The target is a DUF596 domain-containing protein from Betaproteobacteria.

Target sequence: MISEERYKFIVTHARGMALDVIWLYLEDDSCSYSDRQNKFLWILKRMLDARIISLAKNGSILDKPADAIINDFKKSFPEQDENVNNGMWFFLDSCPTGIGWNMPDGSIDWA

Starting antibody Fv, numbered sequentially along each chain: VH: QITLKESGPTLVKPTQTLTLTCTFSGFSLSRSGMGVSWIRQPPGKALEWLASIYYLDRKFYNPSLKSRLTVTKDTSKNQVVLTMTNMDPVDTATYYCARGERVSLDYWGQGTLVTVSS VL: DIQMTQSPSSLSTSVGDRVTITCRASQDINTFFAWYQQKPGKAPKLLIYDAKKLQSGVASRFSGSGSGTDFTFTISSLQPEDVATYFCQQLKKNLQTFGQGTKLEIK

This is the structural model for those sequences.
């Protein structure tokens, strides 16, 4: 669990960026690989529920409930932290989704 | 059109500091996943990675050379600068800069030969 | 540090032959791995990234496979323009190591 202040900080500084930036900001907030995964997914779900972001794969916005997307993401993490490779894993095909930032005009700023 | 070009001195004396500039166009270092790497190749020998600088000013250095290397960027000029101290004749090589958009180096400069001799 | 062992160091074969080059990592690097071609006097050119993904504009006779510690690069039918030195590269943990290279020649 992270504080409301820390959540707002991460969202503000990750805006417009890929998923790896959220992961990178969580390094010092987390005591284990499992803890970091849980915090990452918690932030991702909260942003989805607040409609701050959209998630997509292969050019198509994912047409699933948020909980289903988060569960699929949880299953996709590499077994070992070293294979997230300081966030470079988020750019590989084995990462289930890319991120877009929803804009006030209804457009999506894809990272 | 994505391009990178190395510039700097071609002849350096032993103990001097080498400063090389990579000037690039067609991409931005502020985009997620984007970085520039410096690689050298002594004549007829293997490629050796020196340093990388990525978005969010994240820097990585070859551990065997880290005390001699500094990499910086100027995003307003689309430039990355490598500084290597205490040059020696064994550092004679072609020096490349290359873009690292993904988990690879997909665009390379033409390289610049730096000769270290008295 | 992760070391890359590339073999063979040189290879001479005929046009139309299948070429195989291997790299072995000293530890598990998943698919954080690429193959490059370098012709004399030129910068390296990316051929394969993520161990098996073909870079845009690269001929389909080139392919890569493997994950973990053992990686293979294949040219299905050697062409005269494929005479070059080939390098493998690991990129795990944002620290990069190149193999020593394989010089490919035509008999």
């Amino acid at each position: 669990m992270i504080s409301e202040e820390r959540y707002k900080f991460i969202v503000t500084h990750a805006r417009g960026m890929a998923l790896d930036v959220i992961w990178l900001y969580l390094e010092d907030d987390s005591c284990s690989y499992s803890d970091r995964q849980n915090k990452f997914l918690w932030i991702l779900k909260r942003m989805l529920d607040a409609r701050i972001i959209s998630l997509a794969k292969n050019g198509s916005i994912l047409d699933k409930p948020a909980d289903a997307i988060i569960n699929d993401f949880k299953k996709s993490f590499p077994e070992q932290d070293e294979n997230v490779n300081n966030g470079m894993w988020f750019f590989l095909d084995s990462c289930p989704t890319g991120i877009g930032w929803n804009m006030p005009d209804g457009s999506i700023d894809w990272a | 059109q994505i391009t990178l070009k190395e510039s700097g001195p071609t002849l350096v004396k032993p103990t001097q500091t080498l400063t090389l500039t990579c000037t690039f166009s067609g991409f931005s270092l502020s985009r997620s996943g984007m970085g520039v790497s410096w690689i050298r190749q002594p004549p007829g020998k293997a490629l050796e990675w020196l340093a990388s600088i990525y978005y969010l000013d994240r820097k990585f250095y070859n551990p065997s050379l880290k005390s001699r290397l500094t990499v910086t960027k100027d995003t307003s000029k689309n430039q990355v600068v490598l500084t290597m101290t205490n040059m020696d004749p064994v550092d004679t090589a072609t020096y490349y800069c290359a873009r690292g958009e993904r988990v690879s180096l997909d665009y390379w400069g033409q390289g610049t030969l730096v000769t270290v001799s008295s | 540090d992760i070391q890359m062992t590339q073999s063979p160091s040189s290879l001479s074969t005929s046009v139309g032959d299948r070429v195989t080059i291997t790299c072995r990592a000293s530890q598990d690097i998943n698919t954080f791995f690429a193959w490059y071609q370098q012709k004399p006097g030129k910068a390296p050119k990316l051929l394969i990234y993520d161990a098996k993904k073909l870079q845009s504009g690269v001929a389909s006779r080139f392919s890569g496979s493997g994950s973990g510690t053992d990686f293979t690069f294949t040219i299905s039918s050697l062409q005269p323009e494929d005479v070059a030195t080939y390098f493998c590269q690991q990129l795990k943990k944002n620290l990069q190591t190149f193999g020593q290279g394989t010089k490919l020649e035509i008999k």

None of these binders has been made or tested; every structure and binding effect is a prediction.

## Round 1: light N94S

The predicted interaction between the target and the light N94S variant is essentially unaffected. In CDR-L3, Asn94 only grazes target Asn85, Asn86 and Met88. Serine adds a backbone hydrogen bond to Asn85 without evident benefit, so the starting design remains the baseline.

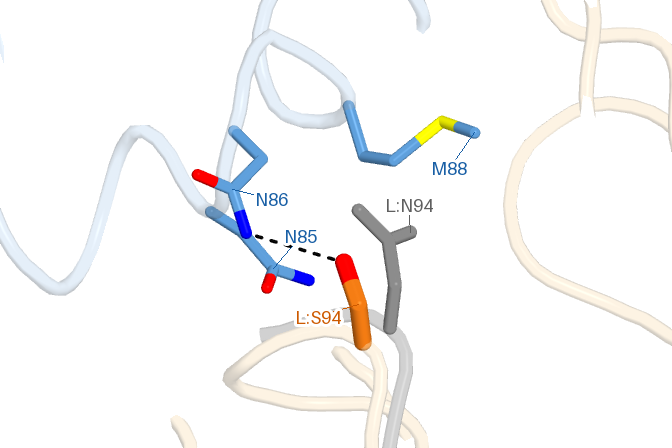
Light N94S (old side chain gray, new orange) beside target Asn85, Asn86 and Met88 (blue). The close-ups each come from a single predicted structure, whose polar contacts are dashed; only those that persist from model to model count as bonds in the text.

## Round 2: heavy S32A

As I read the prediction, heavy S32A is a loss for binding. Ser32 in CDR-H1 rests against target Met17 and Ala18, hydrogen-bonding to the Ala18 backbone and to Asp20. Removing its hydroxyl probably costs those bonds, though the variant cannot be placed reliably on the target.

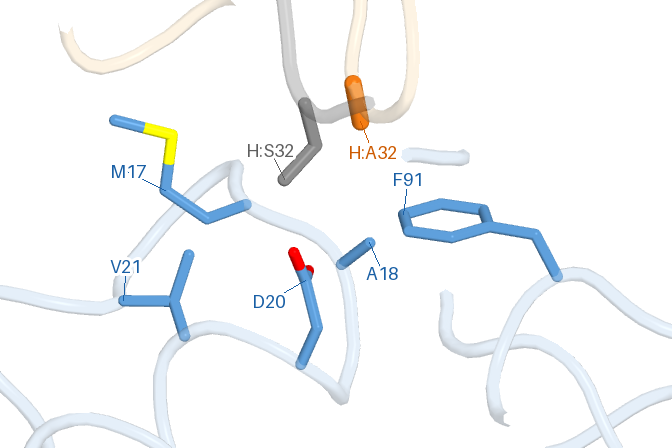
Heavy S32A with target Met17, Ala18 and Asp20.

## Round 3: heavy V103I

As for heavy V103I, the antibody is expected to bind about as well as before. Either side chain at this CDR-H3 position meets the hydrophobic target residues Met88 and Leu92. The extra carbon seems to add little, and valine stays.

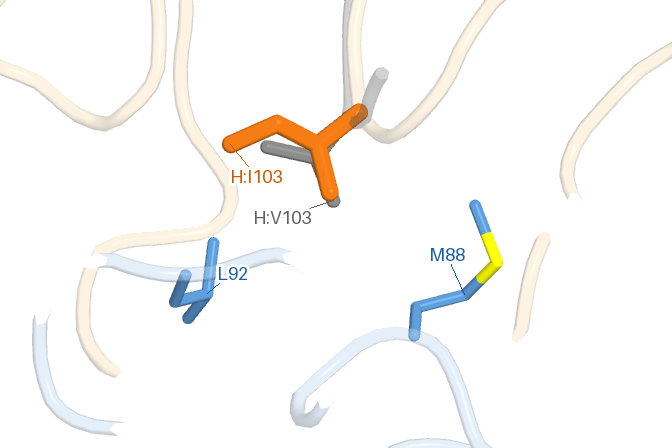
Heavy V103I with target Met88 and Leu92.

## Round 4: light K93L

Light K93L appears highly beneficial to predicted binding and becomes the baseline. Lys93 in CDR-L3 offers only a backbone hydrogen bond to target Asn85. Leucine keeps it and also lies against Asn85, perhaps sheltering the bond from water. Elsewhere, heavy Ser32 and Arg102 gain contact with target Phe91, while light Phe32 loses some packing.

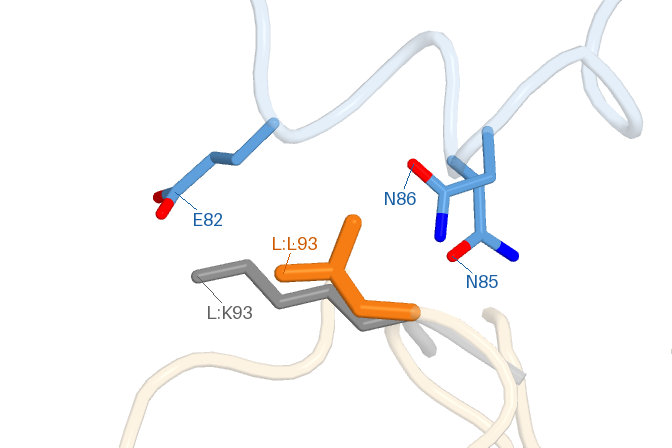
Light K93L with target Glu82, Asn85 and Asn86.

## Round 5: light K92M

Of the baseline and the light K92M variant, the better predicted binder is the variant, which is carried forward. This CDR-L3 position trades a salt bridge with target Glu82 for packing against Asn85, while heavy Arg58 and Phe60 engage target Asn86. Salt bridges open to water often contribute little, so a closer fit along this loop may be worth more.

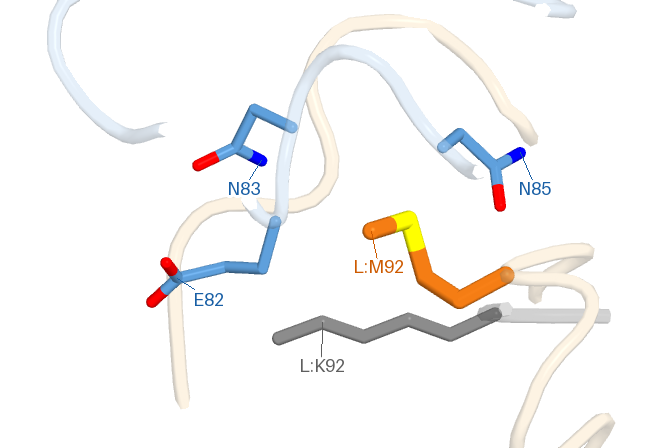
Light K92M with target Glu82, Asn83 and Asn85.

## Round 6: light F32W

The modelled interaction between the target and the light F32W variant suffers badly. Both rings at this CDR-L1 position touch target Asn85, Met88, Trp89 and Leu92, but with tryptophan, heavy Arg58 and Phe60 lose their new links to target Asn86. The bulkier ring may shift how the whole antibody sits.

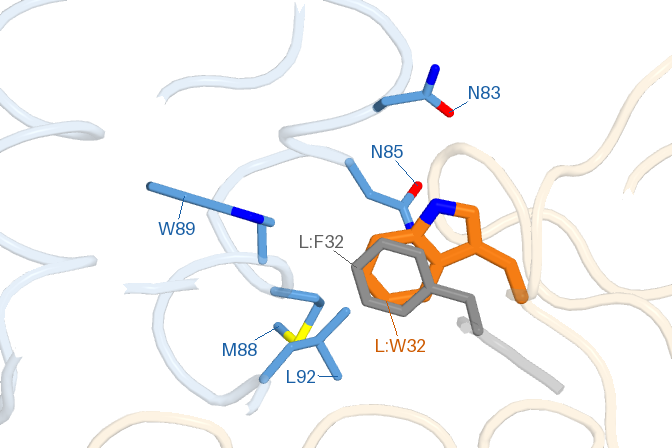
Light F32W with target Asn85, Met88, Trp89 and Leu92.

## Round 7: light L91I

The way I see it, light L91I is a non-event for predicted binding. This CDR-L3 residue hydrogen-bonds to target Asn85 through its backbone, which isoleucine does too. The baseline keeps leucine.

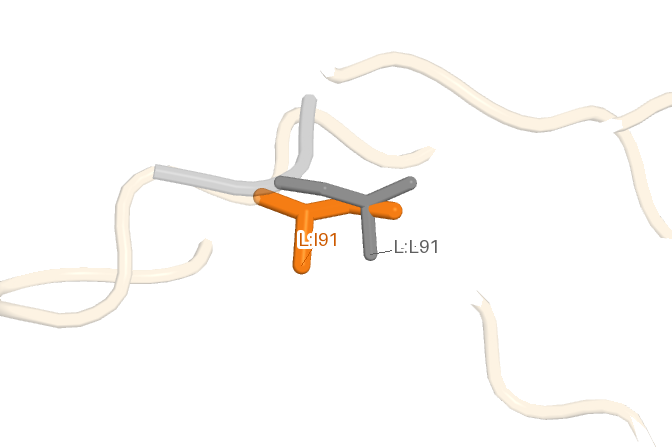
Light L91I, with no target residue near enough to draw.

## Round 8: light L91N

With light L91N, the antibody ends up binding far worse in the prediction. The backbone bond to target Asn85 survives, but light Met92 leaves that residue, and heavy-chain contacts with target Asn86 are lost. Since isoleucine is tolerated and polar asparagine is not, a hydrophobic side chain probably supports the shape of CDR-L3.

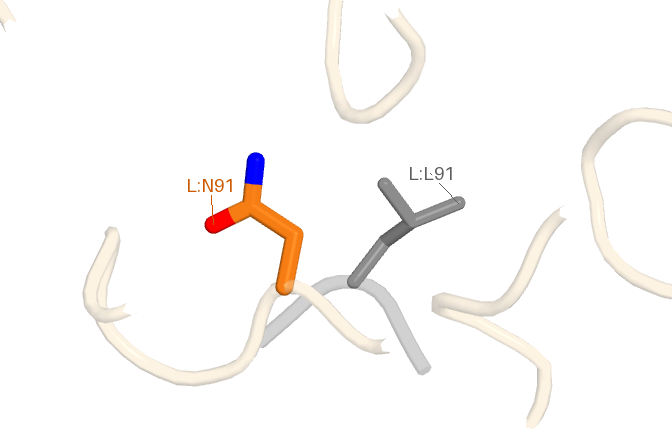
Light L91N, with no target residue in drawing range.

## Round 9: heavy S32A/G33D/R102F

Heavy S32A/G33D/R102F appears severely detrimental to computed binding. In the baseline, heavy Ser32 bonds to target Ala18 and Asp20, heavy Gly33 skims Asp20, and CDR-H3 Arg102 leans on target Phe91. No trustworthy complex emerges for the variant. S32A already hurts alone, and a new aspartate could repel Asp20, but the effects cannot be separated.

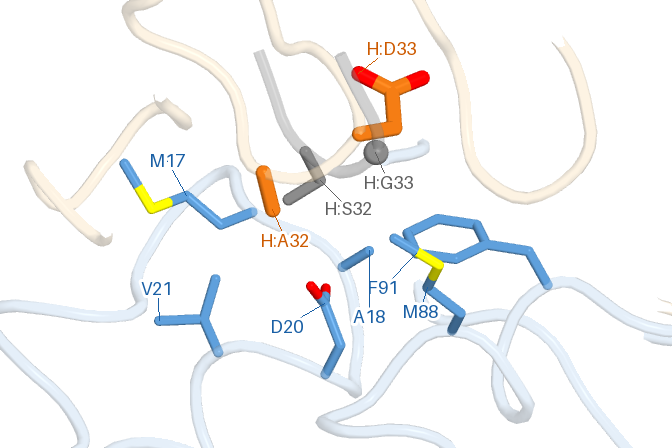
Heavy S32A/G33D with target Ala18, Asp20, Met88 and Phe91.

## Round 10: light M92R

Between the baseline and the light M92R variant, the baseline is predicted to bind far better. Arginine abandons target Asn85 for Glu82, and heavy Phe60 loses target Asn86. Lysine also reaches for Glu82, suggesting that a positive charge here draws the loop away from a better fit.

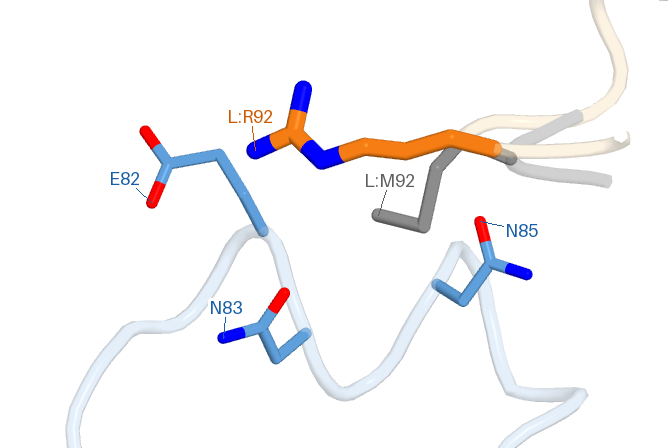
Light M92R with target Glu82, Asn83 and Asn85.

## Round 11: light F32Y

The computed interaction between the target and the light F32Y variant suffers. Tyrosine keeps most of phenylalanine's packing and adds hydrogen bonds to the backbone of target Asn83 and Trp89. However, light Met92 loses target Asn85 and heavy Phe60 loses target Asn86, so accommodating the hydroxyl may cost more than its bonds return.

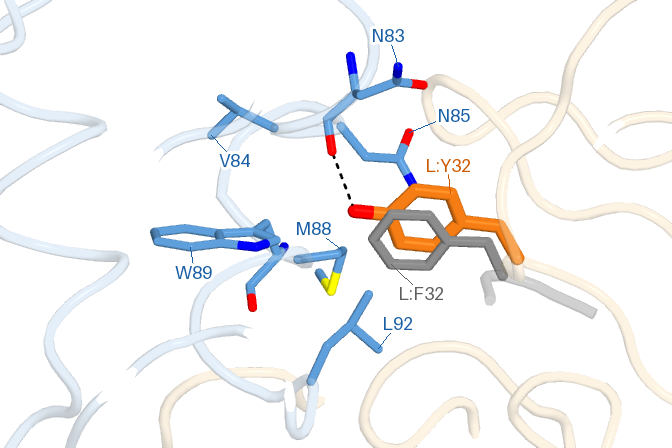
Light F32Y with target Asn83, Asn85, Met88, Trp89 and Leu92.

## Round 12: heavy S30G/G33L/F60L

To my eye, heavy S30G/G33L/F60L is a large loss for predicted binding. In CDR-H1, position 30 stays marginal, while Leu33 presses on target Asp20, Met88 and Phe91, which glycine only brushes. In CDR-H2, Leu60 drops the contact with target Asn86, and Tyr55 loses target Asp20. Crowding at position 33 is plausible, though not tested alone.

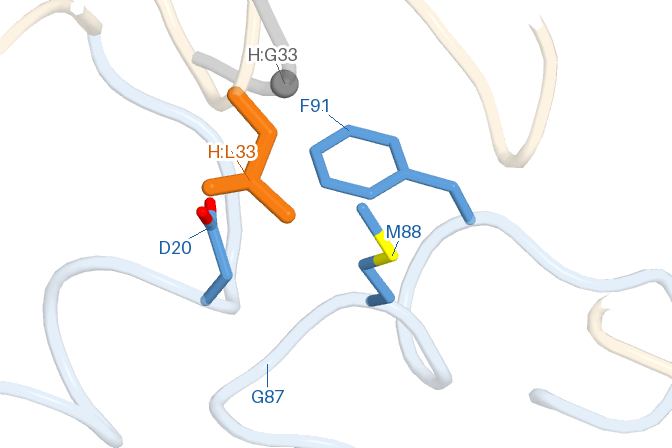
Heavy G33L with target Asp20, Met88 and Phe91.

## Round 13: heavy F60T/R102M, light D50W

As for heavy F60T/R102M with light D50W, the antibody is expected to bind far worse. In CDR-L2, Trp50 covers target Phe91 and Leu92, where aspartate hardly reaches Leu92. Heavy Met102 preserves arginine's contact with Phe91, but heavy Thr60 lets go of target Asn86. The added hydrophobic surface apparently fails to compensate, though no single substitution can be blamed.

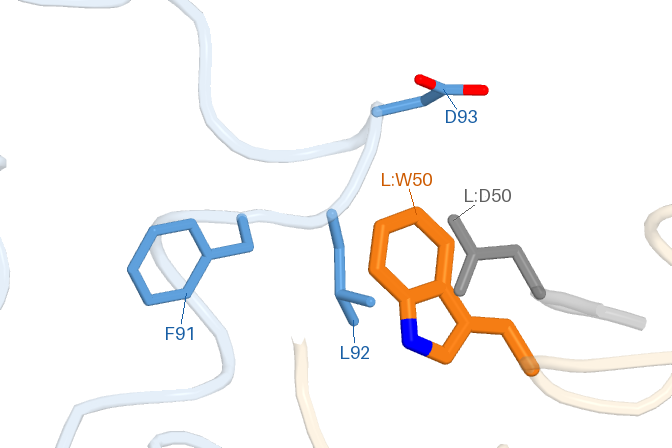
Light D50W with target Phe91, Leu92 and Asp93.

## Round 14: heavy Y55R

Heavy Y55R appears very detrimental to modelled binding. Tyr55 in CDR-H2 hydrogen-bonds to target Asp20 and nestles against Val21, Leu24 and Met88. Arginine makes a salt bridge with Asp20 but gives up the packing, probably a poor exchange on such a hydrophobic patch.

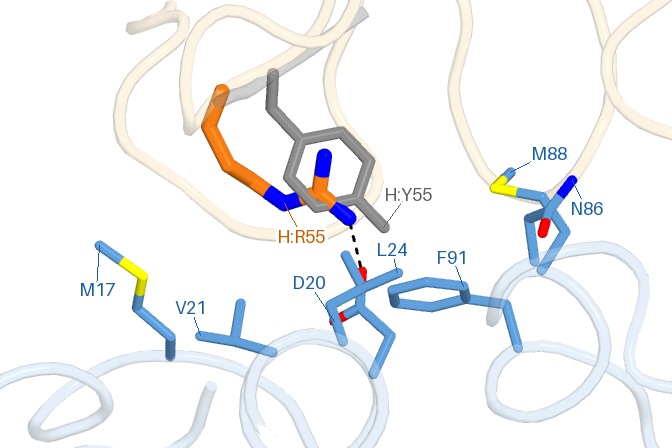
Heavy Y55R with target Asp20, Val21, Leu24 and Met88.

## Round 15: light N30S/F32Y/M92K

Of the baseline and the light N30S/F32Y/M92K variant, the better predicted binder is the baseline. In CDR-L1, Ser30 loses asparagine's contact with target Leu92, and Tyr32 again bonds to the target backbone. Light Lys92 leaves target Asn85 to restore the Glu82 salt bridge. The result fits the earlier single comparisons, which disfavor both this tyrosine and this lysine.

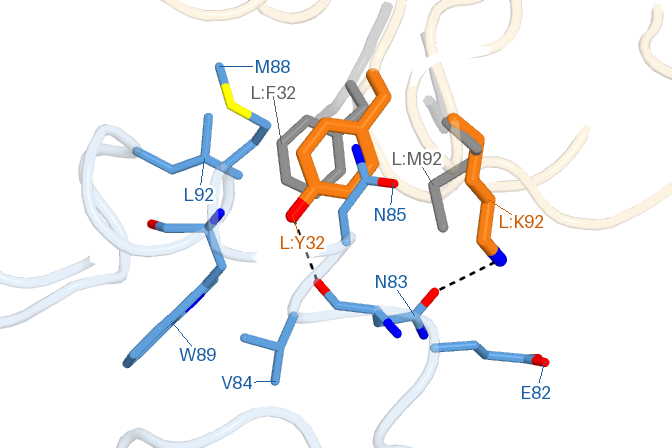
Light F32Y/M92K with target Glu82, Asn83, Asn85 and Trp89.

## Round 16: heavy Y55L/E101Y, light L95Q

With heavy Y55L/E101Y and light L95Q, the predicted interaction with the target benefits, and all three are kept. Heavy Leu55 gives up tyrosine's contacts, including the bond to target Asp20, and settles against Met17. Nearby, heavy Leu56 reaches target Tyr25, and heavy Arg58 forms a salt bridge with target Glu27.

Neither heavy position 101 in CDR-H3 nor light position 95 in CDR-L3 touches the target steadily, before or after. A reseated CDR-H2 could explain the gain, but the credit belongs to the combination.

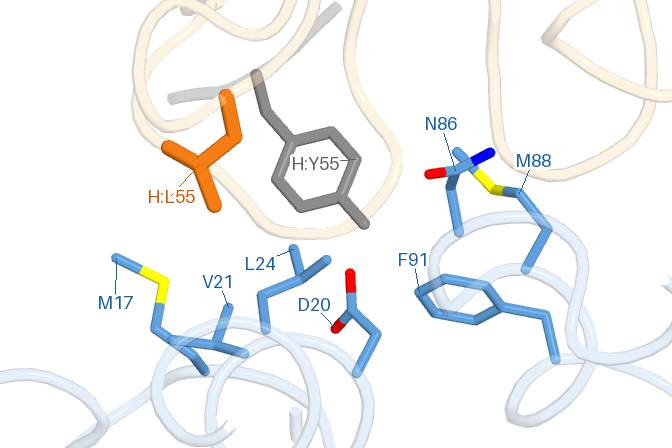
Heavy Y55L with target Met17, Asp20, Val21 and Leu24.

## What this target wants

The best design combines heavy Y55L/E101Y with light K92M/K93L/L95Q and is predicted to bind far better than the start.

Final sequence: VH: QITLKESGPTLVKPTQTLTLTCTFSGFSLSRSGMGVSWIRQPPGKALEWLASIYLLDRKFYNPSLKSRLTVTKDTSKNQVVLTMTNMDPVDTATYYCARGYRVSLDYWGQGTLVTVSS VL: DIQMTQSPSSLSTSVGDRVTITCRASQDINTFFAWYQQKPGKAPKLLIYDAKKLQSGVASRFSGSGSGTDFTFTISSLQPEDVATYFCQQLMLNQQTFGQGTKLEIK

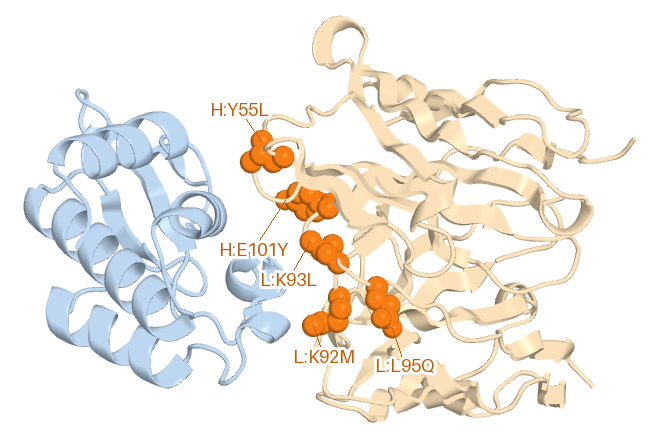
The final complex, with the target pale blue, the binder pale orange and side chains that differ from the start as orange spheres.

On the light chain, the predictions favor hydrophobic side chains around target Asn85 and Met88: phenylalanine at 32, leucine or isoleucine at 91, methionine at 92 and leucine at 93. The backbone at 91 and 93 supplies the hydrogen bonds to Asn85, while light Lys53 pairs with target Asp93.

On the heavy chain, they favor serine at 32, bonded to target Ala18 and Asp20, and valine or isoleucine at 103 against target Met88 and Leu92. The best design also keeps heavy Gly33 small, sets heavy Leu55 and Leu56 on hydrophobic surface, and holds target Asn86 with heavy Arg58 and Phe60.

The predictions argue against positive charge at light 92, light 93 or heavy 55, larger side chains at light 32, and a polar one at light 91. Be wary of new contacts with target Glu82, which repeatedly accompany a lost hold on Asn86 and weaker predicted binding.